The target is the ATP-dependent Clp protease adapter protein ClpS from Rhodobacterales.

Target sequence: MALPLGNTRSMLSNVTLMADRKDNDDNDVGVALDVKPKTKRPPLYKVMILNDDFTPMEFVVMVLERFFGMSHAQSFELMLTVHKKGLAVVGVYSHEIAETKVAQVMDFAQRHQHPLQCTMEKE

Starting minibinder: NKRRLRRRLEYLKKFFKEGSSWLERYIKDPSMPREERKQFRRIMKKFTKEFYEEKKELKKELKQ

Predicted starting complex, target first:
């Protein structure tokens, strides 16, 4: 019998539990004692675009549309945030995906000879 | 430092000129869906307001 631990703190944990955990270790009285699984949600990382005085606006919009799936209007509004605040968060991802996004943007900017900077930090 | 403030003011003017010109192309594009043109008009209003507020603050700092 599957133990419905009810771990609703993380969608990733819920999916994993549904796929892998059909355990029947539920004690009726001890349900509260089983609710402290030591599973942690993986940390998430913010990916950010930094302001600079040289990268063309059209290029920044293209980056946001191509790599972050933004509409043209969303991309423009985020670009205005970058100007005003010095940086803006363009997405929040797992560590591996965030690293991939940063690498994609940095490689794309370098190939087009723009100094655009993209970075990540733990959320 | 007034030199840094003057450079920031000139950058701000260039940024606004380029951005507003770009937004106008989208606002005036007849092939643009109506809802997107409305969104670009809202962005233009916000952009213009923030530009003049920031310009005013930089000029105030330059006079100090």
């Amino acid at each position: 019998m599957a133990l419905p631990l009810g771990n609703t703190r993380s969608m990733l944990s819920n999916v994993t539990l549904m796929a892998d955990r059909k355990d029947n270790d539920d004690n009726d009285v001890g349900v509260a004692l089983d609710v402290k699984p030591k599973t942690k949600r993986p940390p998430l990382y913010k990916v950010m675009i930094l302001n600079d005085d040289f990268t063309p606006m059209e290029f920044v919009v293209m980056v946001l549309e191509r790599f972050f799936g933004m509409s043209h209007a969303q991309s423009f509004e985020l670009m205005l945030t970058v100007h005003k605040k010095g940086l803006a968060v363009v997405g929040v991802y797992s560590h591996e995906i965030a690293e991939t996004k940063v690498a994609q943007v940095m490689d794309f900017a370098q190939r087009h000879q723009h100094p655009l900077q993209c970075t990540m930090e733990k959320e | 430092n007034k030199r840094r403030l003057r450079r920031r003011l000139e950058y701000l003017k260039k940024f606004f000129k380029e951005g507003s010109s770009w937004l106008e192309r989208y606002i005036k594009d007849p092939s643009m869906p109506r809802e997107e043109r409305k969104q670009f008009r809202r962005i233009m209003k916000k952009f213009t307001k923030e530009f003049y507020e920031e310009k005013k603050e930089l000029k105030k700092e330059l006079k100090q």

Every structure and affinity described here is a prediction, with no laboratory measurement behind it.

## Variant 1: R8E/Y11E/L23A/E50D

R8E/Y11E/L23A/E50D increased predicted affinity over the starting design and became the running best. In the binder's first helix, Y11 had rested against target D53 and H83, whereas E11 made no lasting contact, and position 8 made none in either form. The smaller A23 still reached target F76, and D50, in the second helix, kept the salt bridge to target K84.

Elsewhere, binder M32 settled against target H72, and binder E36 gained hydrogen bonds to the backbone of H72 and A73. Trimming position 23 may have let the binder sit closer, but no single change can be credited.

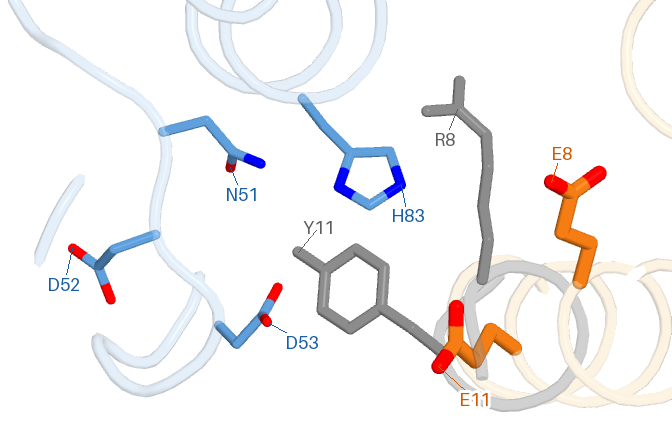
Y11E and R8E with target N51, D52, D53 and H83, showing old side chains in gray, new ones in orange and target residues in blue. Dashes in these pictures mark polar contacts in a single prediction; a bond that most other predictions lack is treated as absent in the text.

## Variant 2: Y26F/E36I

With Y26F/E36I, predicted affinity decreased sharply. Binder Y26 had lain against target V61 and H72, while E36, in the second helix, had bonded to the target backbone. The variant could not be placed reliably, so its new contacts are unknown. An isoleucine side chain cannot accept hydrogen bonds, which offers one explanation, although removing the tyrosine hydroxyl may also have mattered.

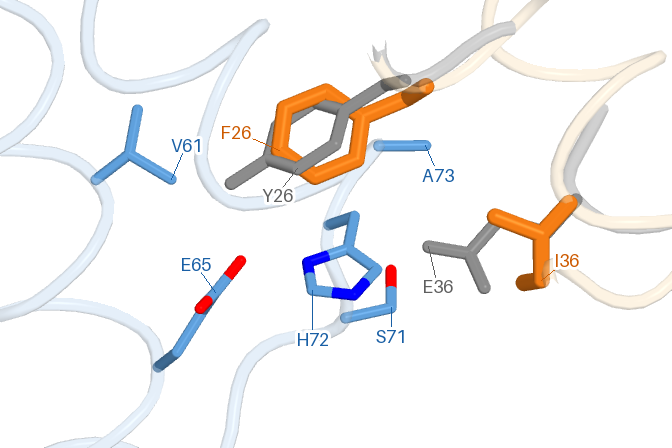
E36I and Y26F with target V61, E65, S71, H72 and A73.

## Variant 3: E18W/M32H/E36I/F47V

E18W/M32H/E36I/F47V was expected to reduce affinity greatly, and gave no dependable model of the complex. In the running best, binder E18 touched target M57, the loop residue M32 touched target H72, and F47 in the second helix touched target L80. Added bulk at 18, added polarity at 32, a shorter reach at 47 or the missing carboxylate at 36 could each have contributed.

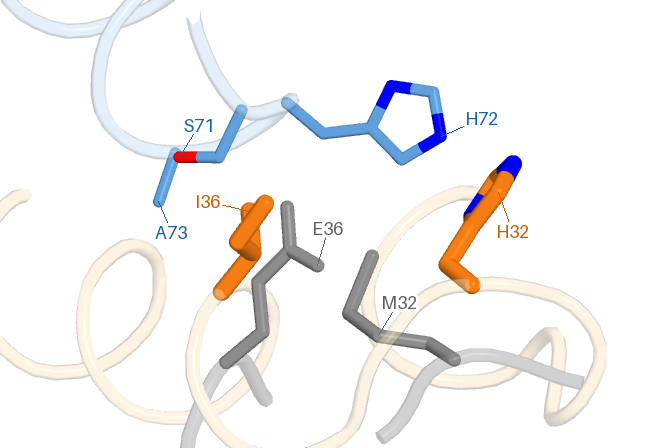
E36I and M32H beside target S71, H72 and A73.

## Variant 4: P33D/R37K

P33D/R37K left predicted affinity essentially unchanged and was not kept. Neither loop position 33 nor position 37 in the second helix engaged the target steadily, before or after. Packing shifted elsewhere: binder Y26 gained target F76, binder I43 lost it, and binder F40 lost target H72. Individual contacts can evidently come and go with little net effect.

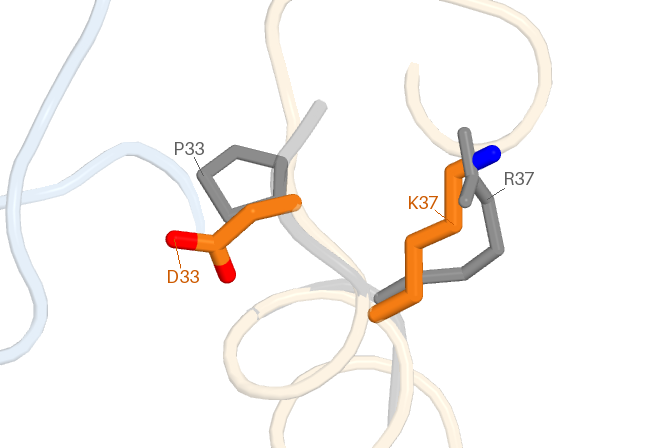
P33D and R37K, with no target residue near enough to draw.

## Variant 5: K60R

Predicted affinity held about level with K60R, so the running best stayed. The change exchanged one positive side chain for another near the end of the second helix, where neither had a regular partner on the target. Binder E18 lost its contact with target M57 at no apparent cost.

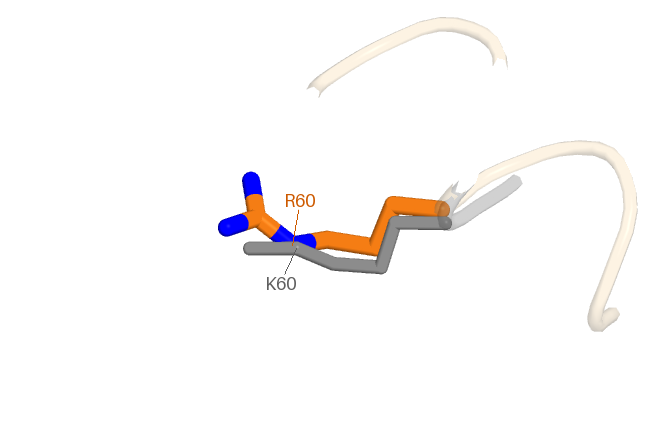
K60R, with no target residue within drawing range.

## Variant 6: F15N/R25A/F40M/M44Q

A large decrease in predicted affinity followed F15N/R25A/F40M/M44Q. Binder F15 had nestled among target M57, M79, L80 and H83, and R25 had paired with target E58. On the second helix, F40 had covered target H72, A73 and F76, with M44 also meeting F76. No trustworthy pose emerged. Putting polar amides on hydrophobic surfaces while removing a salt bridge was probably too much, though the effects cannot be separated.

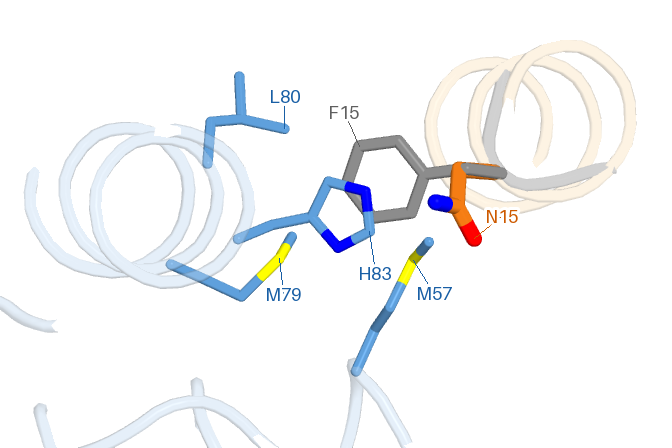
F15N among target M57, M79, L80 and H83.

## Variant 7: Y26Q/E54D

Y26Q/E54D was expected to enhance affinity and became the running best. Binder Y26 had packed against target V61 and H72, but Q26 only grazed H72. In the second helix, D54 formed a salt bridge with target K84, where E54 had made no stable contact.

Binder K46 also ceased to sit near the like-charged K84, while binder E18 and M32 lost their packing against target M57 and H72, respectively. Better charge pairing around K84 may have outweighed the lost packing, but neither change was tried alone.

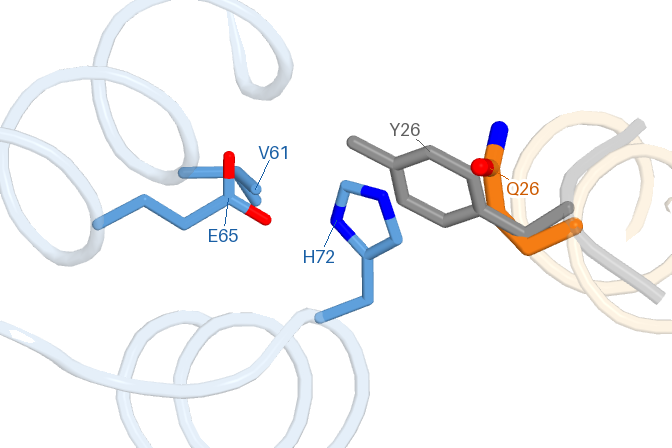
Y26Q with target V61, E65 and H72.

## Variant 8: I43F

I43F alone sent predicted affinity steeply down. From the binder's second helix, I43 had fitted against target A73, F76 and E77, and with phenylalanine there the binder found no convincing placement. Both residues are hydrophobic, so the likely problem was shape: a broad, rigid ring may not fit a space that suits a compact, branched side chain.

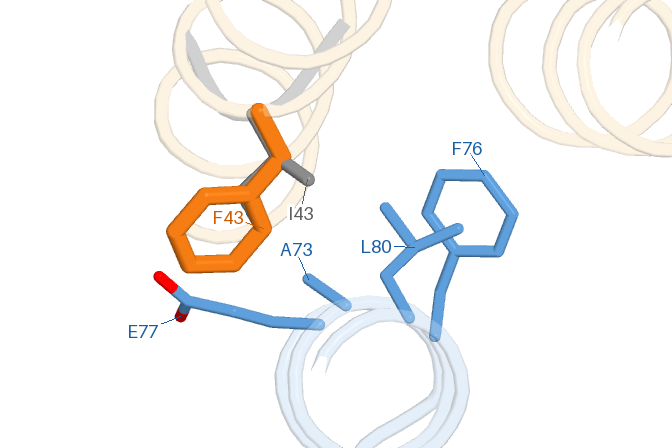
I43F with target A73, F76, E77 and L80.

## Variant 9: F15N/W22I/R25H/R42E

For F15N/W22I/R25H/R42E, predicted affinity decreased greatly, and the bound arrangement was uncertain. Binder W22 had spanned target M57, E58, V61 and F76, between the F15 patch and the R25 salt bridge. Isoleucine offers much less surface than tryptophan, and a mostly neutral histidine is a poor substitute for arginine opposite target E58. Since binder R42 had made no persistent contact, the first-helix changes are the likelier causes.

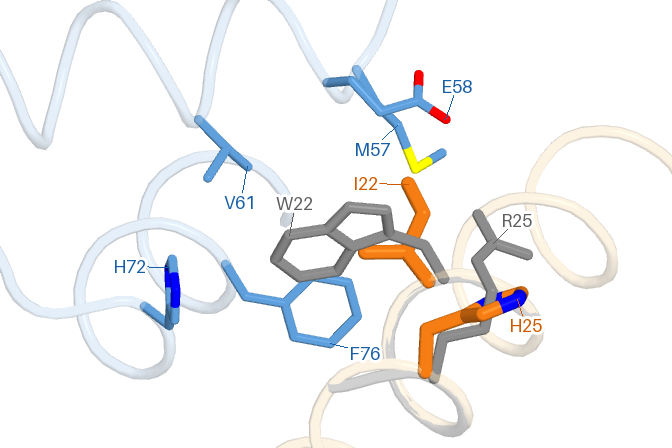
W22I and R25H with target M57, E58, V61, H72 and F76.

## Variant 10: F40G

F40G was expected to reduce affinity substantially. The binder's phenylalanine had contacted target H72, A73 and F76, whereas glycine merely brushed A73. Binder M44 also lost F76, although M32 regained H72. This single change suggests that position 40 needs a side chain to fill the space; glycine may also have loosened the helix.

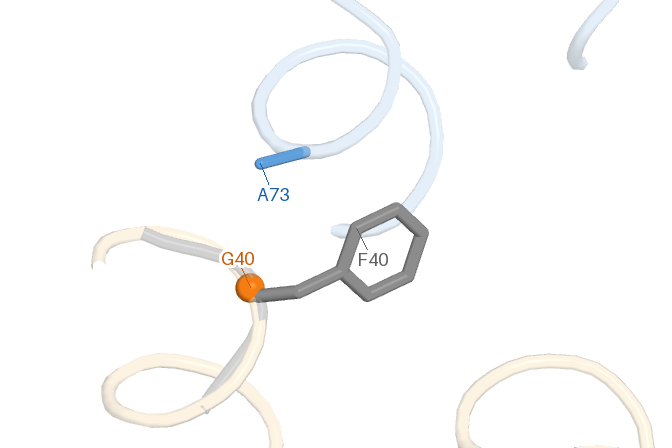
F40G beside target A73.

## Variant 11: F40R

F40R brought a large decrease in predicted affinity. In place of the ring's contacts with target H72, A73 and F76, there was no reliable complex to inspect. Arginine has ample size, but its charge is costly to shield from water. Taken with the glycine result, this suggests that the site needs nonpolar bulk.

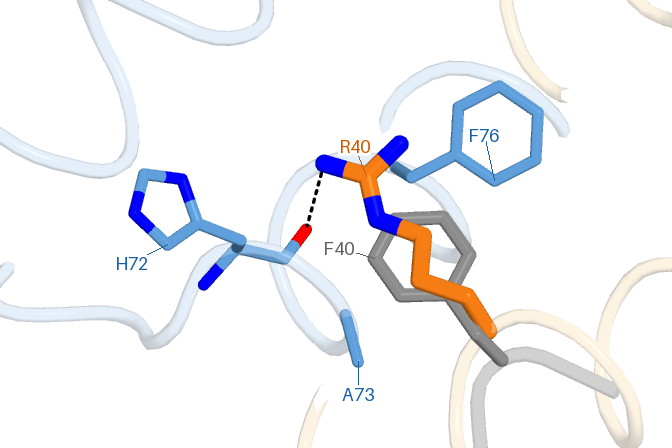
F40R with target H72, A73 and F76.

## Variant 12: F15L/E36R

Predicted affinity fell far below the running best with F15L/E36R, and the binder's position was unresolved. Leucine kept position 15 hydrophobic but may not have matched the ring's reach across target M57, M79, L80 and H83. At binder position 36, arginine put a hydrogen-bond donor where an acceptor had met the backbone of target H72 and A73. Either change could explain the loss.

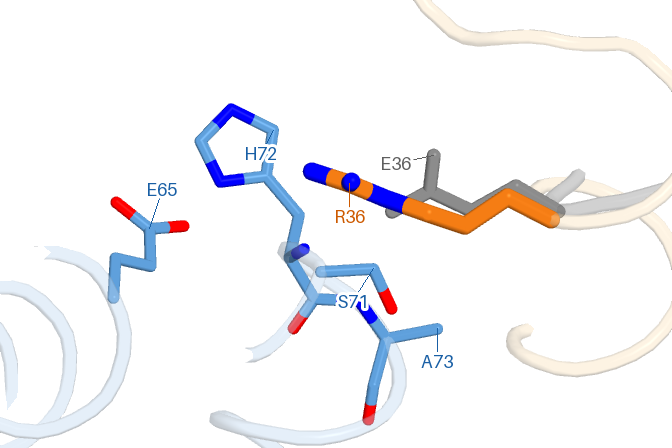
E36R with target E65, S71, H72 and A73.

## Variant 13: F15Y/E18L

F15Y/E18L was expected to reduce affinity. Binder Y15 retained target L80 and H83 but lost M57 and M79, while position 18 only skimmed M57 as either residue. The contacts point toward the added hydroxyl being poorly accommodated by this largely nonpolar patch, although a contribution from E18L cannot be excluded.

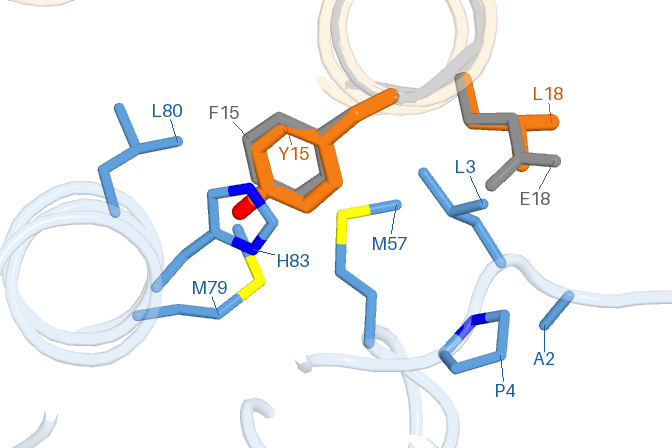
F15Y and E18L with target residues including M57, M79, L80 and H83.

## Variant 14: E36K/F47Y

E36K/F47Y decreased predicted affinity severely, leaving no credible pose. Lysine at binder position 36 could not accept the backbone hydrogen bonds that glutamate had. Binder F47 had lain against target F76 and L80, nonpolar side chains that offer a tyrosine hydroxyl no good partner. Both changes plausibly mismatched their surroundings.

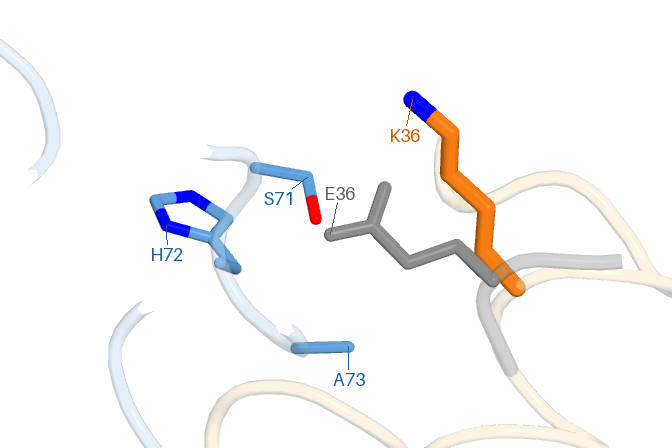
E36K beside target S71, H72 and A73.

## Variant 15: F15G/D50E

With F15G/D50E, a major reduction in affinity was expected. Of the binder ring's contacts with target M57, M79, L80 and H83, glycine kept only a faint touch on H83. The binder shifted, losing both the R25 salt bridge and the E36 hydrogen bonds.

New polar contacts appeared: binder E50 bridged to target K84, which D50 had hardly reached, binder K46 paired with target E77, and binder W22 hydrogen-bonded to target E58. They did not compensate, consistent with F15 anchoring the whole pose.

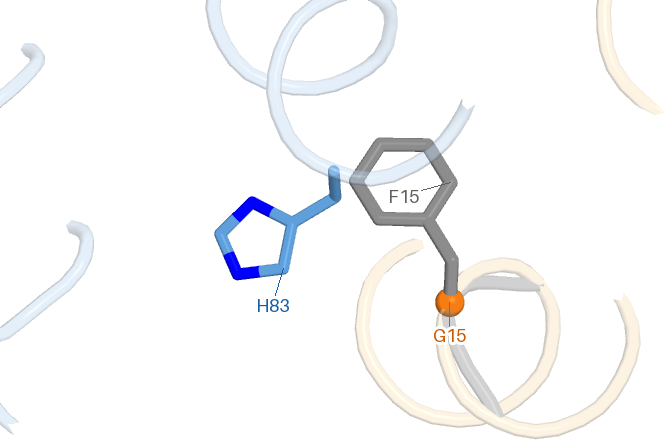
F15G beside target H83.

## Variant 16: A23S/F40A/F47R/D54E

Predicted affinity dropped heavily with A23S/F40A/F47R/D54E, and no well-defined complex resulted. Binder A23, F40 and F47 had all contacted target F76, so its partners became more polar, smaller and charged, respectively. D54E also altered a residue that had bridged to target K84. Disruption of the hydrophobic cluster around F76 is a reasonable inference, without singling out one change.

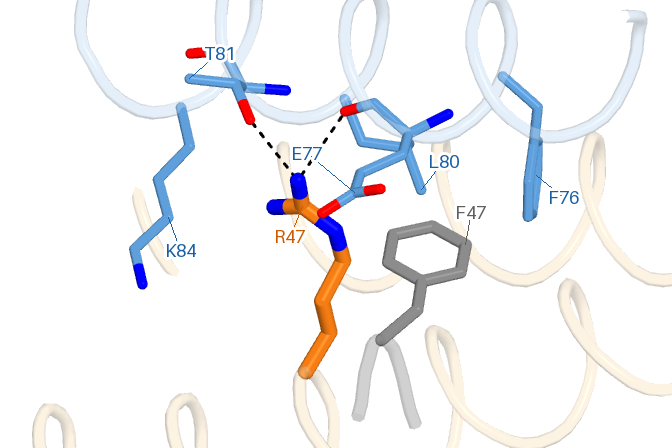
F47R with target F76, E77, L80, T81 and K84.

## Variant 17: E36A/F40Y

E36A/F40Y made no appreciable difference to predicted affinity and was not carried forward. Binder A36 lost the backbone hydrogen bonds and scarcely met target A73. Y40 preserved the packing against target H72, A73 and F76 and added a hydrogen bond to H72, which binder W22 now touched as well. Binder F15, R25 and F47 lost their respective contacts with target M79, E58 and F76.

Gains and losses may have cancelled. E36 was dispensable in this setting, so its lost hydrogen bonds need not be the whole explanation for earlier decreases.

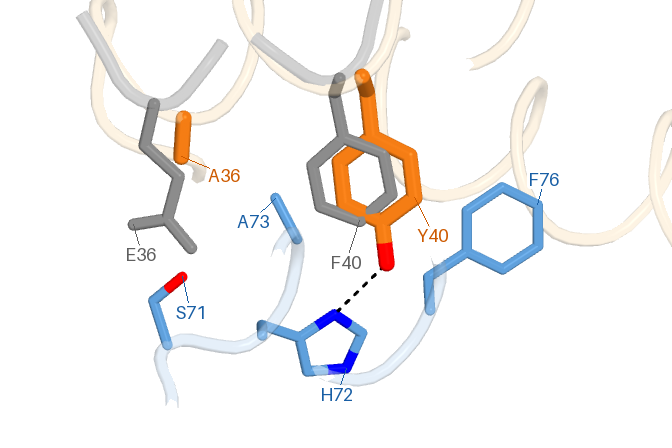
F40Y and E36A with target S71, H72, A73 and F76.

## Variant 18: F40L

F40L increased predicted affinity and became the running best. Binder L40 held on to target A73 and F76 but gave up H72, against which binder W22 and M32 now packed. Binder E36 also gained contact with target S71. Leucine apparently supplied the nonpolar bulk that glycine and arginine lacked, while its smaller size may have let neighboring residues settle closer.

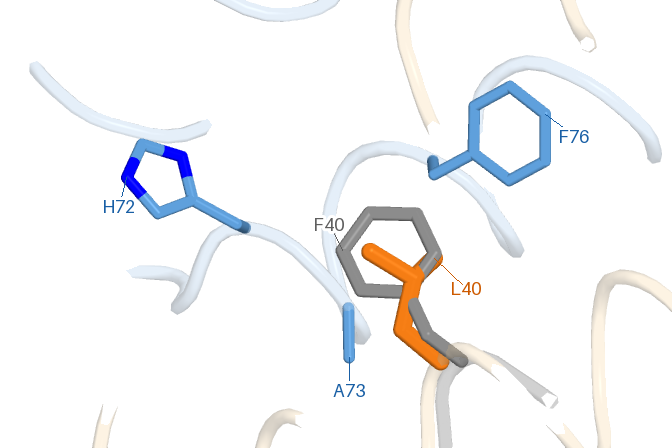
F40L with target H72, A73 and F76.

## The overall best and what ClpS favors

Variant 18 was the overall best, with a confidently modelled interface and far higher predicted affinity than the start. It carried R8E/Y11E/L23A/Y26Q/F40L/E50D/E54D.

Final sequence: NKRRLRRELEELKKFFKEGSSWAERQIKDPSMPREERKQLRRIMKKFTKDFYEDKKELKKELKQ

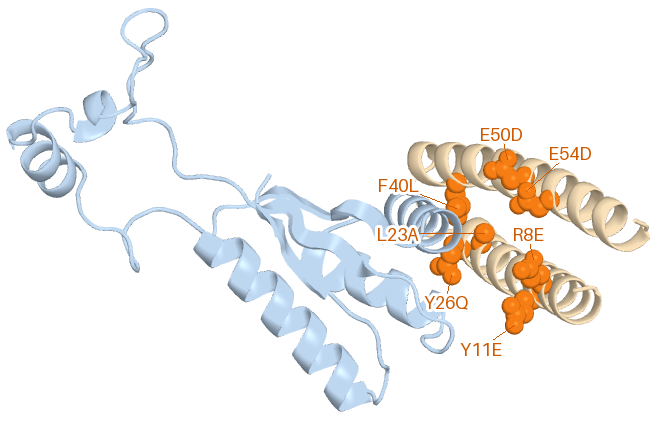
The final complex, with the target in pale blue, the binder in pale orange and side chains that differ from the start as orange spheres.

The predictions favor a hydrophobic face built from both binder helices. On the first, that means phenylalanine at 15 against target M57, M79, L80 and H83, and tryptophan at 22 across target E58, V61, H72 and F76, with alanine sufficient at 23. On the second, it means leucine at 40 and isoleucine at 43 over target A73 and F76, with binder M44 and F47 completing the cover of F76 and L80. The evidence is most direct at 40 and 43, because the other interface positions changed only in combinations.

Around this face, the favored design pairs binder R25 with target E58, binder E36 with the backbone of target H72 and A73, and an aspartate with target K84. That aspartate was D50 in the final model, although D54 had filled the role earlier.

The predictions argue against glycine or arginine at binder position 40 and phenylalanine at 43. More tentatively, they disfavor smaller or more polar residues at 15 and 47, a smaller residue at 22, and isoleucine or a positive charge at 36.